The target is a cold shock protein from Halobacteria.

Target sequence: MAKGTVDFFNDTGGYGFIETEDADDDVFFHMEDIGGPDLEEGQELEFEIEQAPKGPRATNVERL

Starting antibody Fv, with heavy (HC) and light (LC) chains each numbered sequentially: VH: EVQLVESGGGLVQPGGSLRLSCAASGFTIYDYEIDWVRQAPGKGLEWVADVKDKENLSIYNQRFKGRFTLSVDRSKNTLYLQMNSLRAEDTAVYYCARENEEDPRFEYWGQGTLVTVSS VL: DIQMTQSPSSLSASVGDRVTITCKASQDIYTKLAWYQQKPGKAPKLLIYSASTLQTGVPSRFSGSGSGTDFTLTISSLQPEDFATYYCQQLGSWILTFGQGTKVEIK

Computed backbone of the complex, before any changes:
Amino acid sequence: MAKGTVDFFNDTGGYGFIETEDADDDVFFHMEDIGGPDLEEGQELEFEIEQAPKGPRATNVERL
Amino acid sequence: EVQLVESGGGLVQPGGSLRLSCAASGFTIYDYEIDWVRQAPGKGLEWVADVKDKENLSIYNQRFKGRFTLSVDRSKNTLYLQMNSLRAEDTAVYYCARENEEDPRFEYWGQGTLVTVSS
Amino acid sequence: DIQMTQSPSSLSASVGDRVTITCKASQDIYTKLAWYQQKPGKAPKLLIYSASTLQTGVPSRFSGSGSGTDFTLTISSLQPEDFATYYCQQLGSWILTFGQGTKVEIK
Repeated sequence: MAKGTVDFFNDTGGYGFIETEDADDDVFFHMEDIGGPDLEEGQELEFEIEQAPKGPRATNVERL
Repeated sequence: EVQLVESGGGLVQPGGSLRLSCAASGFTIYDYEIDWVRQAPGKGLEWVADVKDKENLSIYNQRFKGRFTLSVDRSKNTLYLQMNSLRAEDTAVYYCARENEEDPRFEYWGQGTLVTVSS
Repeated sequence: DIQMTQSPSSLSASVGDRVTITCKASQDIYTKLAWYQQKPGKAPKLLIYSASTLQTGVPSRFSGSGSGTDFTLTISSLQPEDFATYYCQQLGSWILTFGQGTKVEIK
């Protein structure tokens, strides 16, 4: 399980990026993969990293 | 036969709005990732946004600061680009293209539609 | 965002010349790189994807190479129909970017 924080997200687009020391690049996430209420920049997350065609993507995402 | 046809371009004043259409045939937009790319006169290609309708996912080039939004009308098999608060620098030919997911590439392109933003 | 820098911005060449265009990424994109040809008034045409895979129907005089950050498009023997502008594109991130283009002109 990797850990990081929400660096950026776009509500209209349904996505964001996680800043983490567990990857060289920021990790993409789909907002539908995060449960719970309104997301904020800086939210701490725990997740698995999957390599997708366009780069690392977070799966099994949990708020901490 | 895969085809993409853009329409809706034209002359608009700064601050105005315009909705571009990308009508697809030979495939279902729902099943594919579709991109908008623009090209200002005499300039290079610039990626604008893409949609993966099946995943309810639209990714935008942030340099447009939320002025552009994508939507899909599945019954018409058509992708729209809503452009608001238009500026002179938005003058360009706008293309839509179908992206391959597994080996990403833009294999199919429309002919483009010209947007001119001028007073 | 990943910056893509093409070199040269333009070049003049004769029919039969070997032409080399380079594209440099600001970070590692592995082999997620495509090359396009564009003629005036037309949409871009895909030539190469995955850095080195030739698109169906593209003449074998076109080839691509590279991985990581440094990529090359080569035209082994320039033909009259190859005078065009060439673009690289990275697809190794979720935000896609193109190089600024290389115009190939007849000498």

All structures and outcomes here are computed predictions, untested by experiment.

## Design 1: LC G92W and W94V

LC G92W and W94V, applied to the starting binder, yield a far looser predicted binder. LC Gly92 only grazes target Lys54, but LC Trp94 lies against target Phe17, Phe28, Ala52, Lys54 and Arg57, a surface valine could hardly cover. The variant has no reliable pose, so neither swap can be singled out. The starting binder remains the parent, the best design so far.

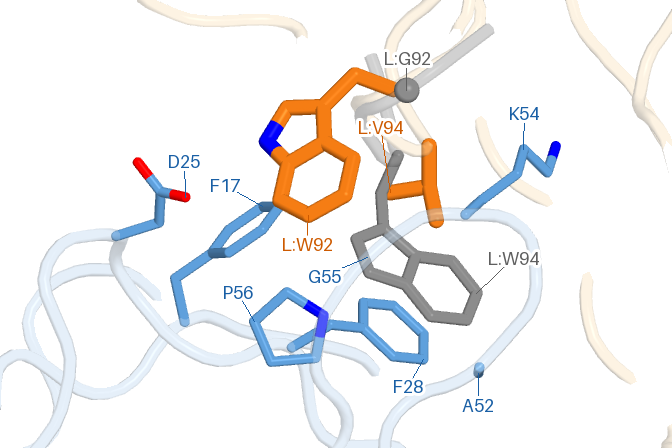
LC W94V and G92W, with old side chains in gray, new ones in orange, and target residues including Phe17, Phe28 and Lys54 in blue. Throughout, dashed lines are the polar contacts of just the one model drawn; the text follows the consensus of the predictions, so the two can differ.

## Design 2: HC E33W

The HC E33W swap is predicted to help binding greatly. In CDR-H1, a salt bridge to target Lys54 gives way to tryptophan packing against the same residue. HC Asp50 and Glu99 already pair with this lysine, so covering its hydrocarbon stem is plausibly worth more than another acid. Nearby, LC Trp94 gains hydrogen bonds to the target backbone. This design becomes the parent.

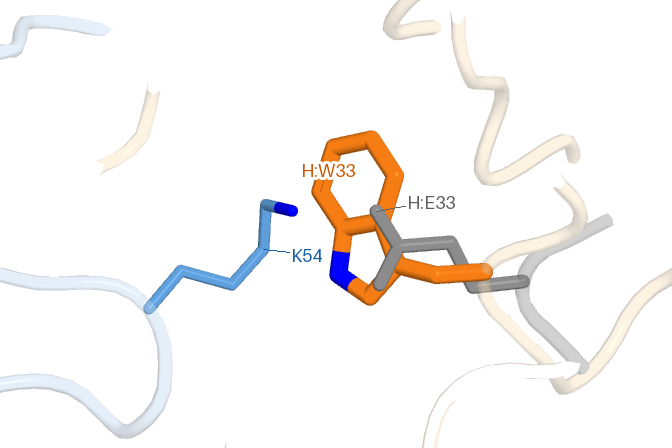
HC E33W beside target Lys54.

## Design 3: HC L57S and E99D

Versus the parent, the HC L57S and E99D variant is expected to be much the weaker binder. HC Leu57 rests on target Gly14, Tyr15, Phe28 and His30, while HC Glu99 pairs with target Lys54. Serine may forfeit the packing and aspartate may fall short of the lysine, but the variant cannot be placed with confidence.

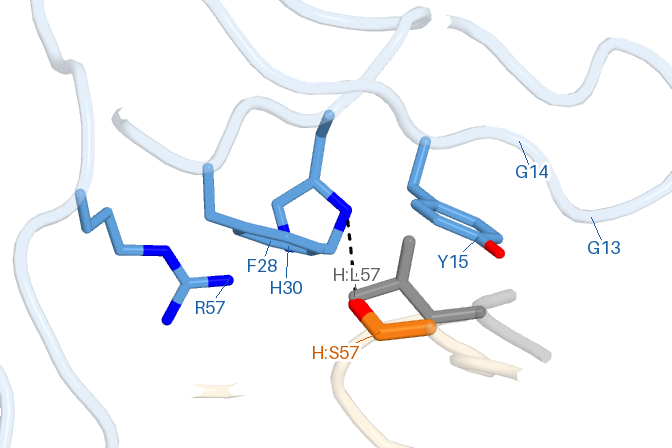
HC L57S near target Tyr15, Phe28 and His30.

## Design 4: HC D50S and LC W94V

HC D50S and LC W94V, applied to the parent, yield far looser modelled binding. HC Ser50 gives up the salt bridge to target Lys54. LC Val94 still meets target Phe17, Phe28 and Lys54 but no longer reaches Gly55, Pro56 or Arg57. Lost charge pairing, lost coverage or both could explain the drop.

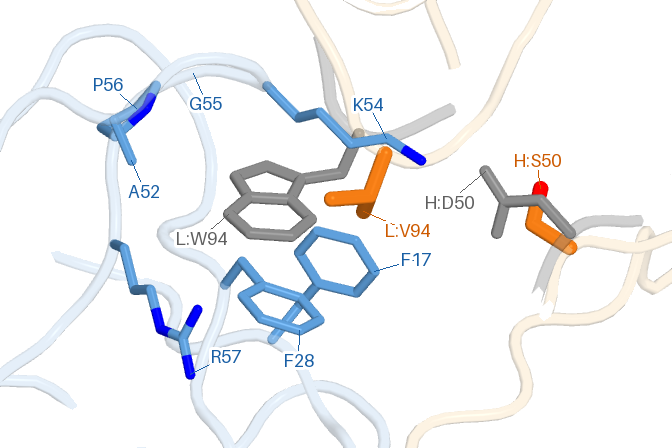
LC W94V and HC D50S with target Phe17, Phe28, Lys54 and Arg57.

## Design 5: HC S58Q and P104V

The HC S58Q and P104V swaps hurt predicted binding. HC Gln58 keeps the backbone hydrogen bond to target Gly13, and HC Val104 contacts target Pro53 as well as Lys54. LC Ser93 loses its backbone bond to that lysine, but otherwise the contacts offer little explanation.

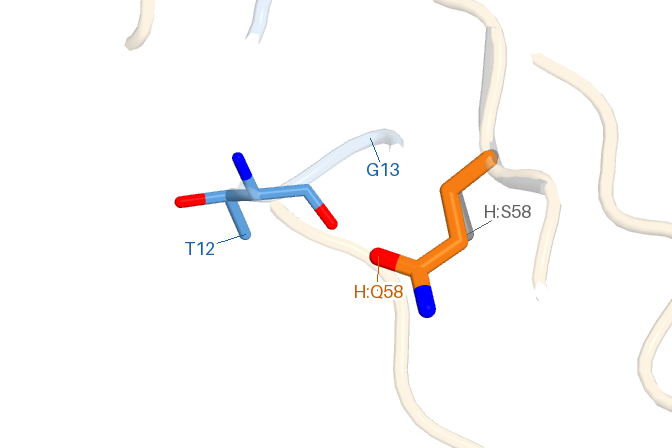
HC S58Q beside target Thr12 and Gly13.

## Design 6: HC N56R and S58R

Against the parent, the HC N56R and S58R variant is predicted to be the stronger binder. Where HC Asn56 only skims the surface, arginine forms a salt bridge with target Glu32. HC Arg58 retains the backbone bond to target Gly13 and adds a hydrogen bond to the backbone of target Thr12. Either long, basic side chain could supply the gain, and both CDR-H2 swaps are carried forward.

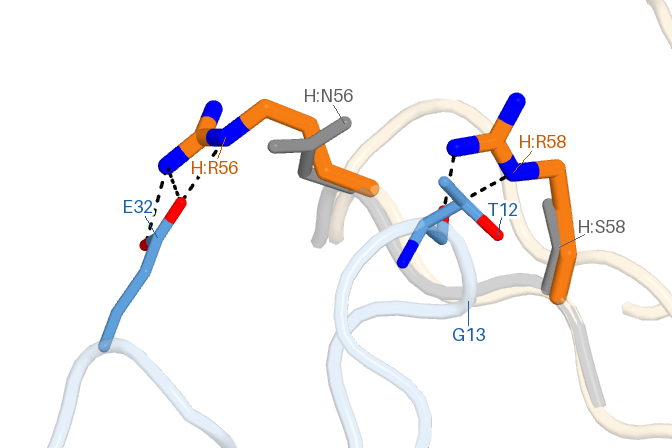
HC N56R and S58R with target Thr12, Gly13 and Glu32.

## Design 7: LC Q27S

LC Q27S yields a binder computed to be about equivalent to the parent. Serine hydrogen-bonds to target Asp25, which glutamine merely brushes, and LC Lys32 gains a bond to the backbone of target Pro53. The loss of the salt bridge between HC Glu55 and target Arg57 may offset these gains. The parent is unchanged.

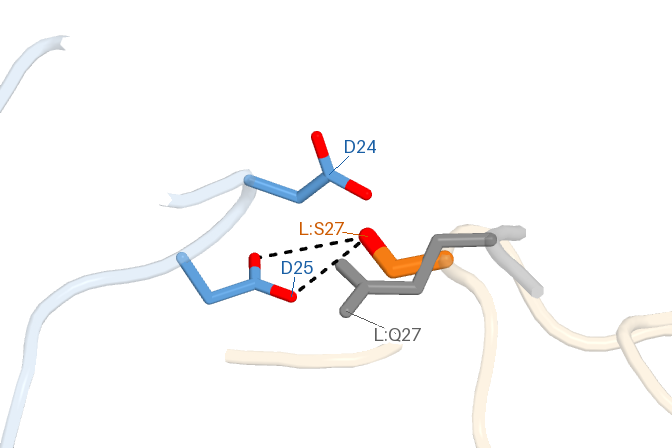
LC Q27S near target Asp24 and Asp25.

## Design 8: LC Q27S, S93W and L96W

Together, LC Q27S, S93W and L96W help modelled binding. In CDR-L3, Trp93 trades serine's backbone bond to target Lys54 for packing across target Phe17, Asp25, Asp26 and Pro56, plus a hydrogen bond to the Asp26 backbone. LC Trp96 presses against target Lys54, which leucine scarcely reaches, and LC Ser27 again bonds to target Asp25. Since Q27S alone is neutral, the broad rings probably supply the gain, though their shares are unknown. All three swaps enter the parent.

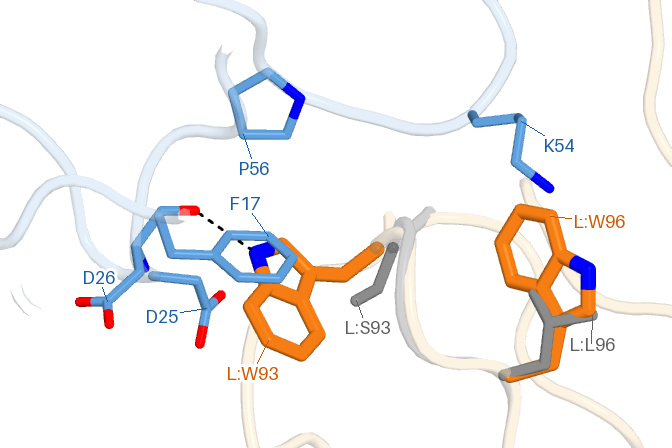
LC S93W and L96W with target Phe17, Asp25, Asp26, Lys54 and Pro56.

## Design 9: HC R56W and E99L, LC L91K

Versus the parent, the variant with HC R56W, HC E99L and LC L91K is expected to bind far more weakly. The HC swaps remove salt bridges to target Glu32 and Lys54 without substantial packing in return, which suggests that these sites favor charged partners. LC Lys91, like the leucine it replaces, makes only marginal contact.

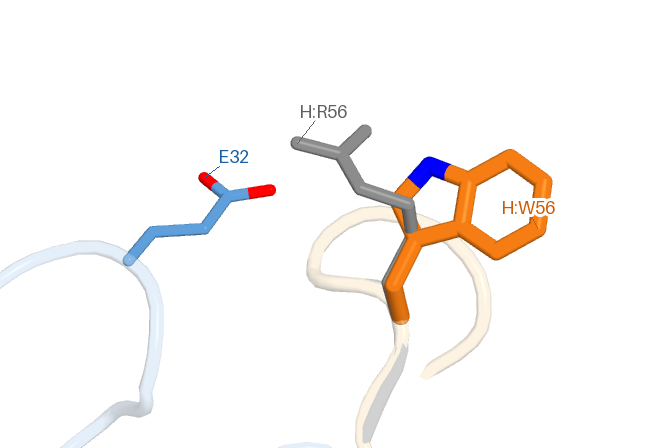
HC R56W near target Glu32.

## Design 10: HC D50F and R58Y, LC L91R

HC D50F, HC R58Y and LC L91R, applied to the parent, yield a much looser predicted binder. HC Phe50 loses the salt bridge to target Lys54, while LC Arg91 brings a positive charge close to that lysine, probably making its surroundings less hospitable. HC Tyr58 preserves the backbone bond to target Gly13, although its own effect cannot be separated.

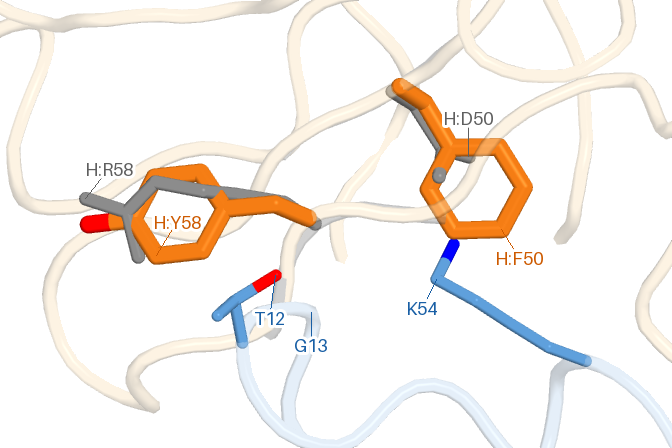
HC R58Y and D50F with target Thr12, Gly13 and Lys54.

## Design 11: HC L57M

The HC L57M swap hurts computed binding. Methionine keeps leucine's contacts with target Phe28 and His30 but loses Gly14. Branched leucine may fit this patch more closely than a flexible, unbranched chain, so hydrophobicity alone seems insufficient.

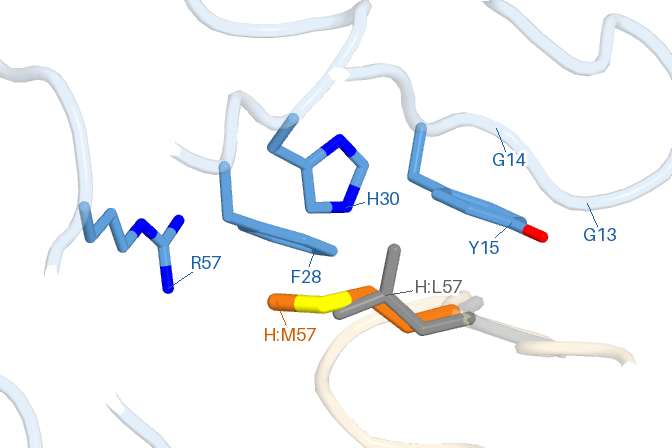
HC L57M near target Gly14, Phe28 and His30.

## Design 12: LC W94F

Compared with the parent, the LC W94F variant is predicted to be a far weaker binder. Phenylalanine still contacts target Phe17, Phe28, Lys54 and Gly55, but loses Pro56 and Arg57, along with the hydrogen bond to the Pro56 backbone. Neighboring LC Trp93 also leaves target Phe17. This isolated swap suggests that the site needs the larger indole ring, and perhaps its hydrogen-bond donor.

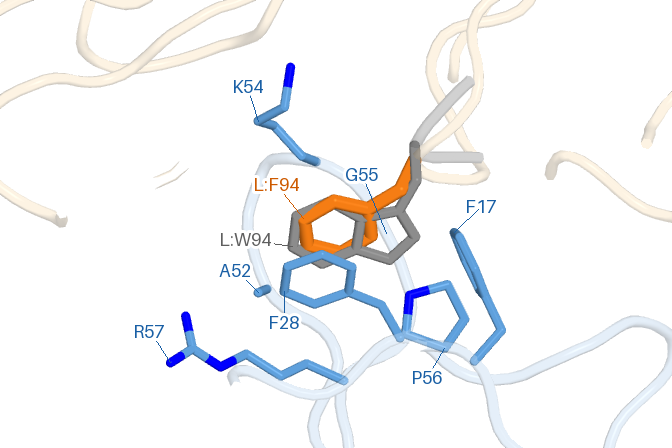
LC W94F with target Phe17, Phe28, Pro56 and Arg57.

## Design 13: HC E55R

HC E55R, applied to the parent, yields looser modelled binding. The backbone hydrogen bond to target His30 survives, but the new side chain sits close to target Arg57. Repulsion between the arginines is the likely cost.

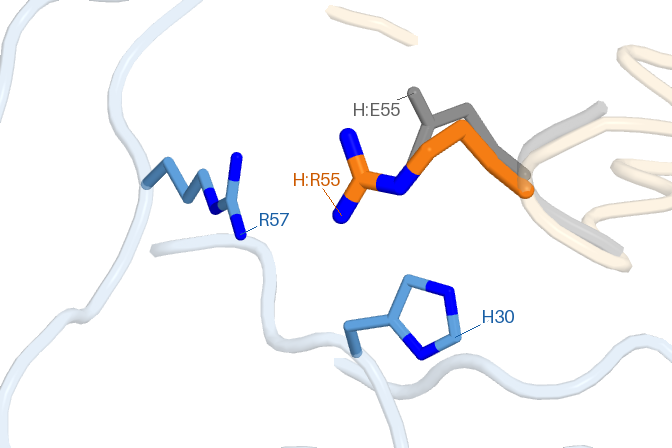
HC E55R beside target His30 and Arg57.

## Design 14: HC R56K, LC S27N and Y30H

The combination of HC R56K, LC S27N and LC Y30H is roughly neutral for predicted binding. HC Lys56 maintains the salt bridge to target Glu32, LC Asn27 maintains the hydrogen bond to target Asp25, and neither residue at LC position 30 steadily touches the target. Preserved chemistry probably explains the tie, and the parent stays.

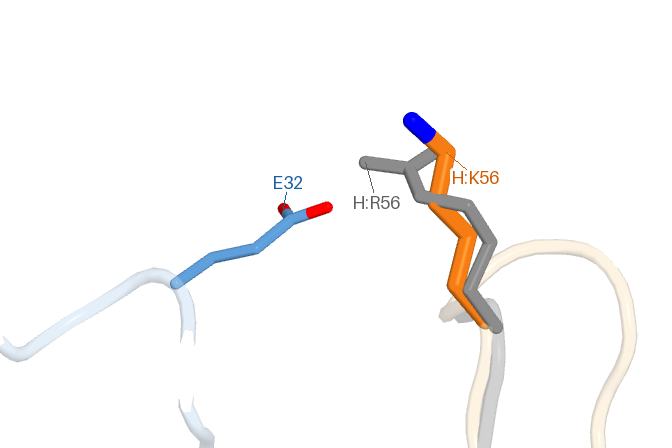
HC R56K beside target Glu32.

## Design 15: HC E55D

Versus the parent, the HC E55D variant is expected to bind about equally well. The hydrogen bond to target His30 comes from the binder's backbone and persists, so a shorter side chain of the same charge apparently costs little. The swap is not carried forward.

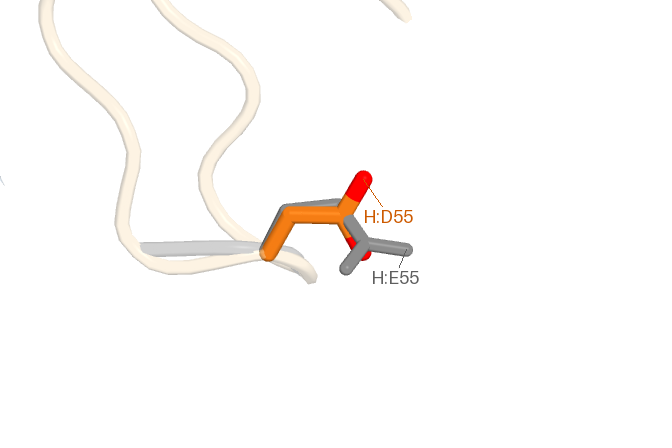
HC E55D, with no target residue close enough to be drawn.

## Design 16: HC L57P and LC K32R

HC L57P and LC K32R yield a far looser predicted binder. In the parent, HC Leu57 covers target Gly14, Phe28 and His30, and LC Lys32 bonds to the backbone of target Pro53. Proline could remove that packing and distort CDR-H2, but without a dependable pose the cause remains open.

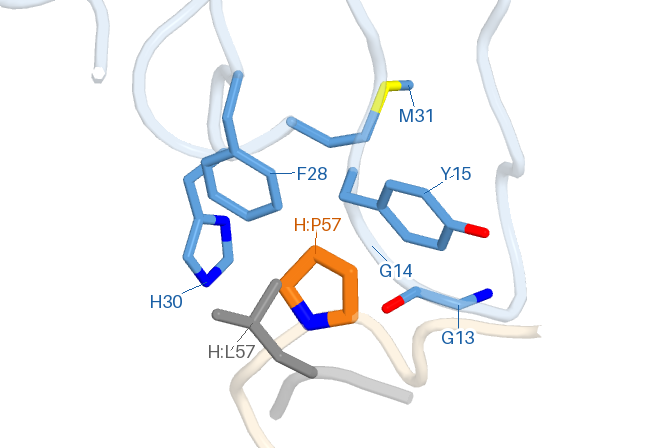
HC L57P, laid onto the parent's pose, near target Gly14, Phe28 and His30.

## Design 17: HC E55Q and LC G92R

The HC E55Q and LC G92R swaps greatly hurt modelled binding. LC Arg92 gains a salt bridge to target Asp25, but CDR-H2 contacts rearrange: HC Gln55 loses its bond to target His30, HC Leu57 leaves target Gly14 and Phe28, and HC Arg58 loses target Gly13. A bulky replacement for glycine may shift the binder, although the lost acid could also contribute.

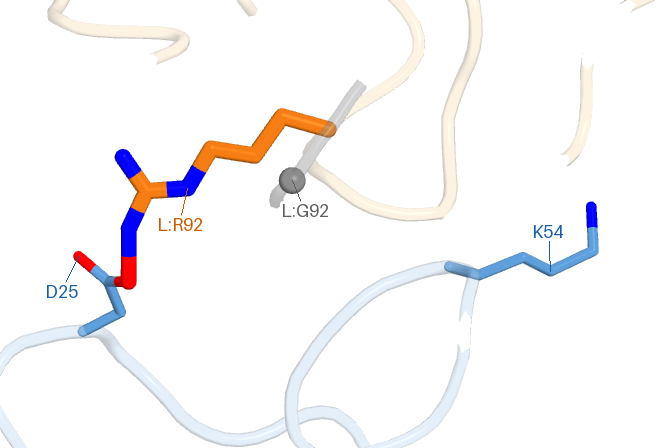
LC G92R with target Asp25 and Lys54.

## The final design and the target's preferences

Design 8 is the best overall and is predicted to bind far better than the start, with a confidently modelled interface. It carries HC E33W, N56R and S58R, and LC Q27S, S93W and L96W.

Final sequence: VH: EVQLVESGGGLVQPGGSLRLSCAASGFTIYDYWIDWVRQAPGKGLEWVADVKDKERLRIYNQRFKGRFTLSVDRSKNTLYLQMNSLRAEDTAVYYCARENEEDPRFEYWGQGTLVTVSS VL: DIQMTQSPSSLSASVGDRVTITCKASSDIYTKLAWYQQKPGKAPKLLIYSASTLQTGVPSRFSGSGSGTDFTLTISSLQPEDFATYYCQQLGWWIWTFGQGTKVEIK

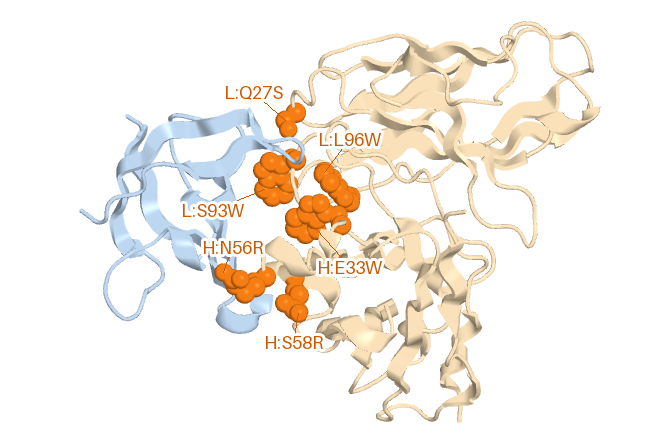
The final complex, with the target in pale blue, the binder in pale orange, and side chains that differ from the start as orange spheres.

The predictions favor surrounding target Lys54 with both acids and rings: HC Asp50 and Glu99 pair with its charge, while HC Trp33 and LC Trp96 lie against it. The aromatic surface around target Phe17 and Phe28 favors tryptophan at LC 94 and leucine at HC 57, with LC Trp93 extending the coverage. At the edges, a basic residue at HC 56, arginine or lysine, suits target Glu32, either acid serves at HC 55, and HC Arg58 holds target Gly13 through its backbone.

The predictions disfavor shrinking LC Trp94, replacing HC Leu57 even with methionine, and placing a positive charge beside target Arg57. On the less direct evidence of combined swaps, they also disfavor removing the acids around target Lys54, introducing a basic residue at LC 91, and replacing LC Gly92 with a bulky side chain.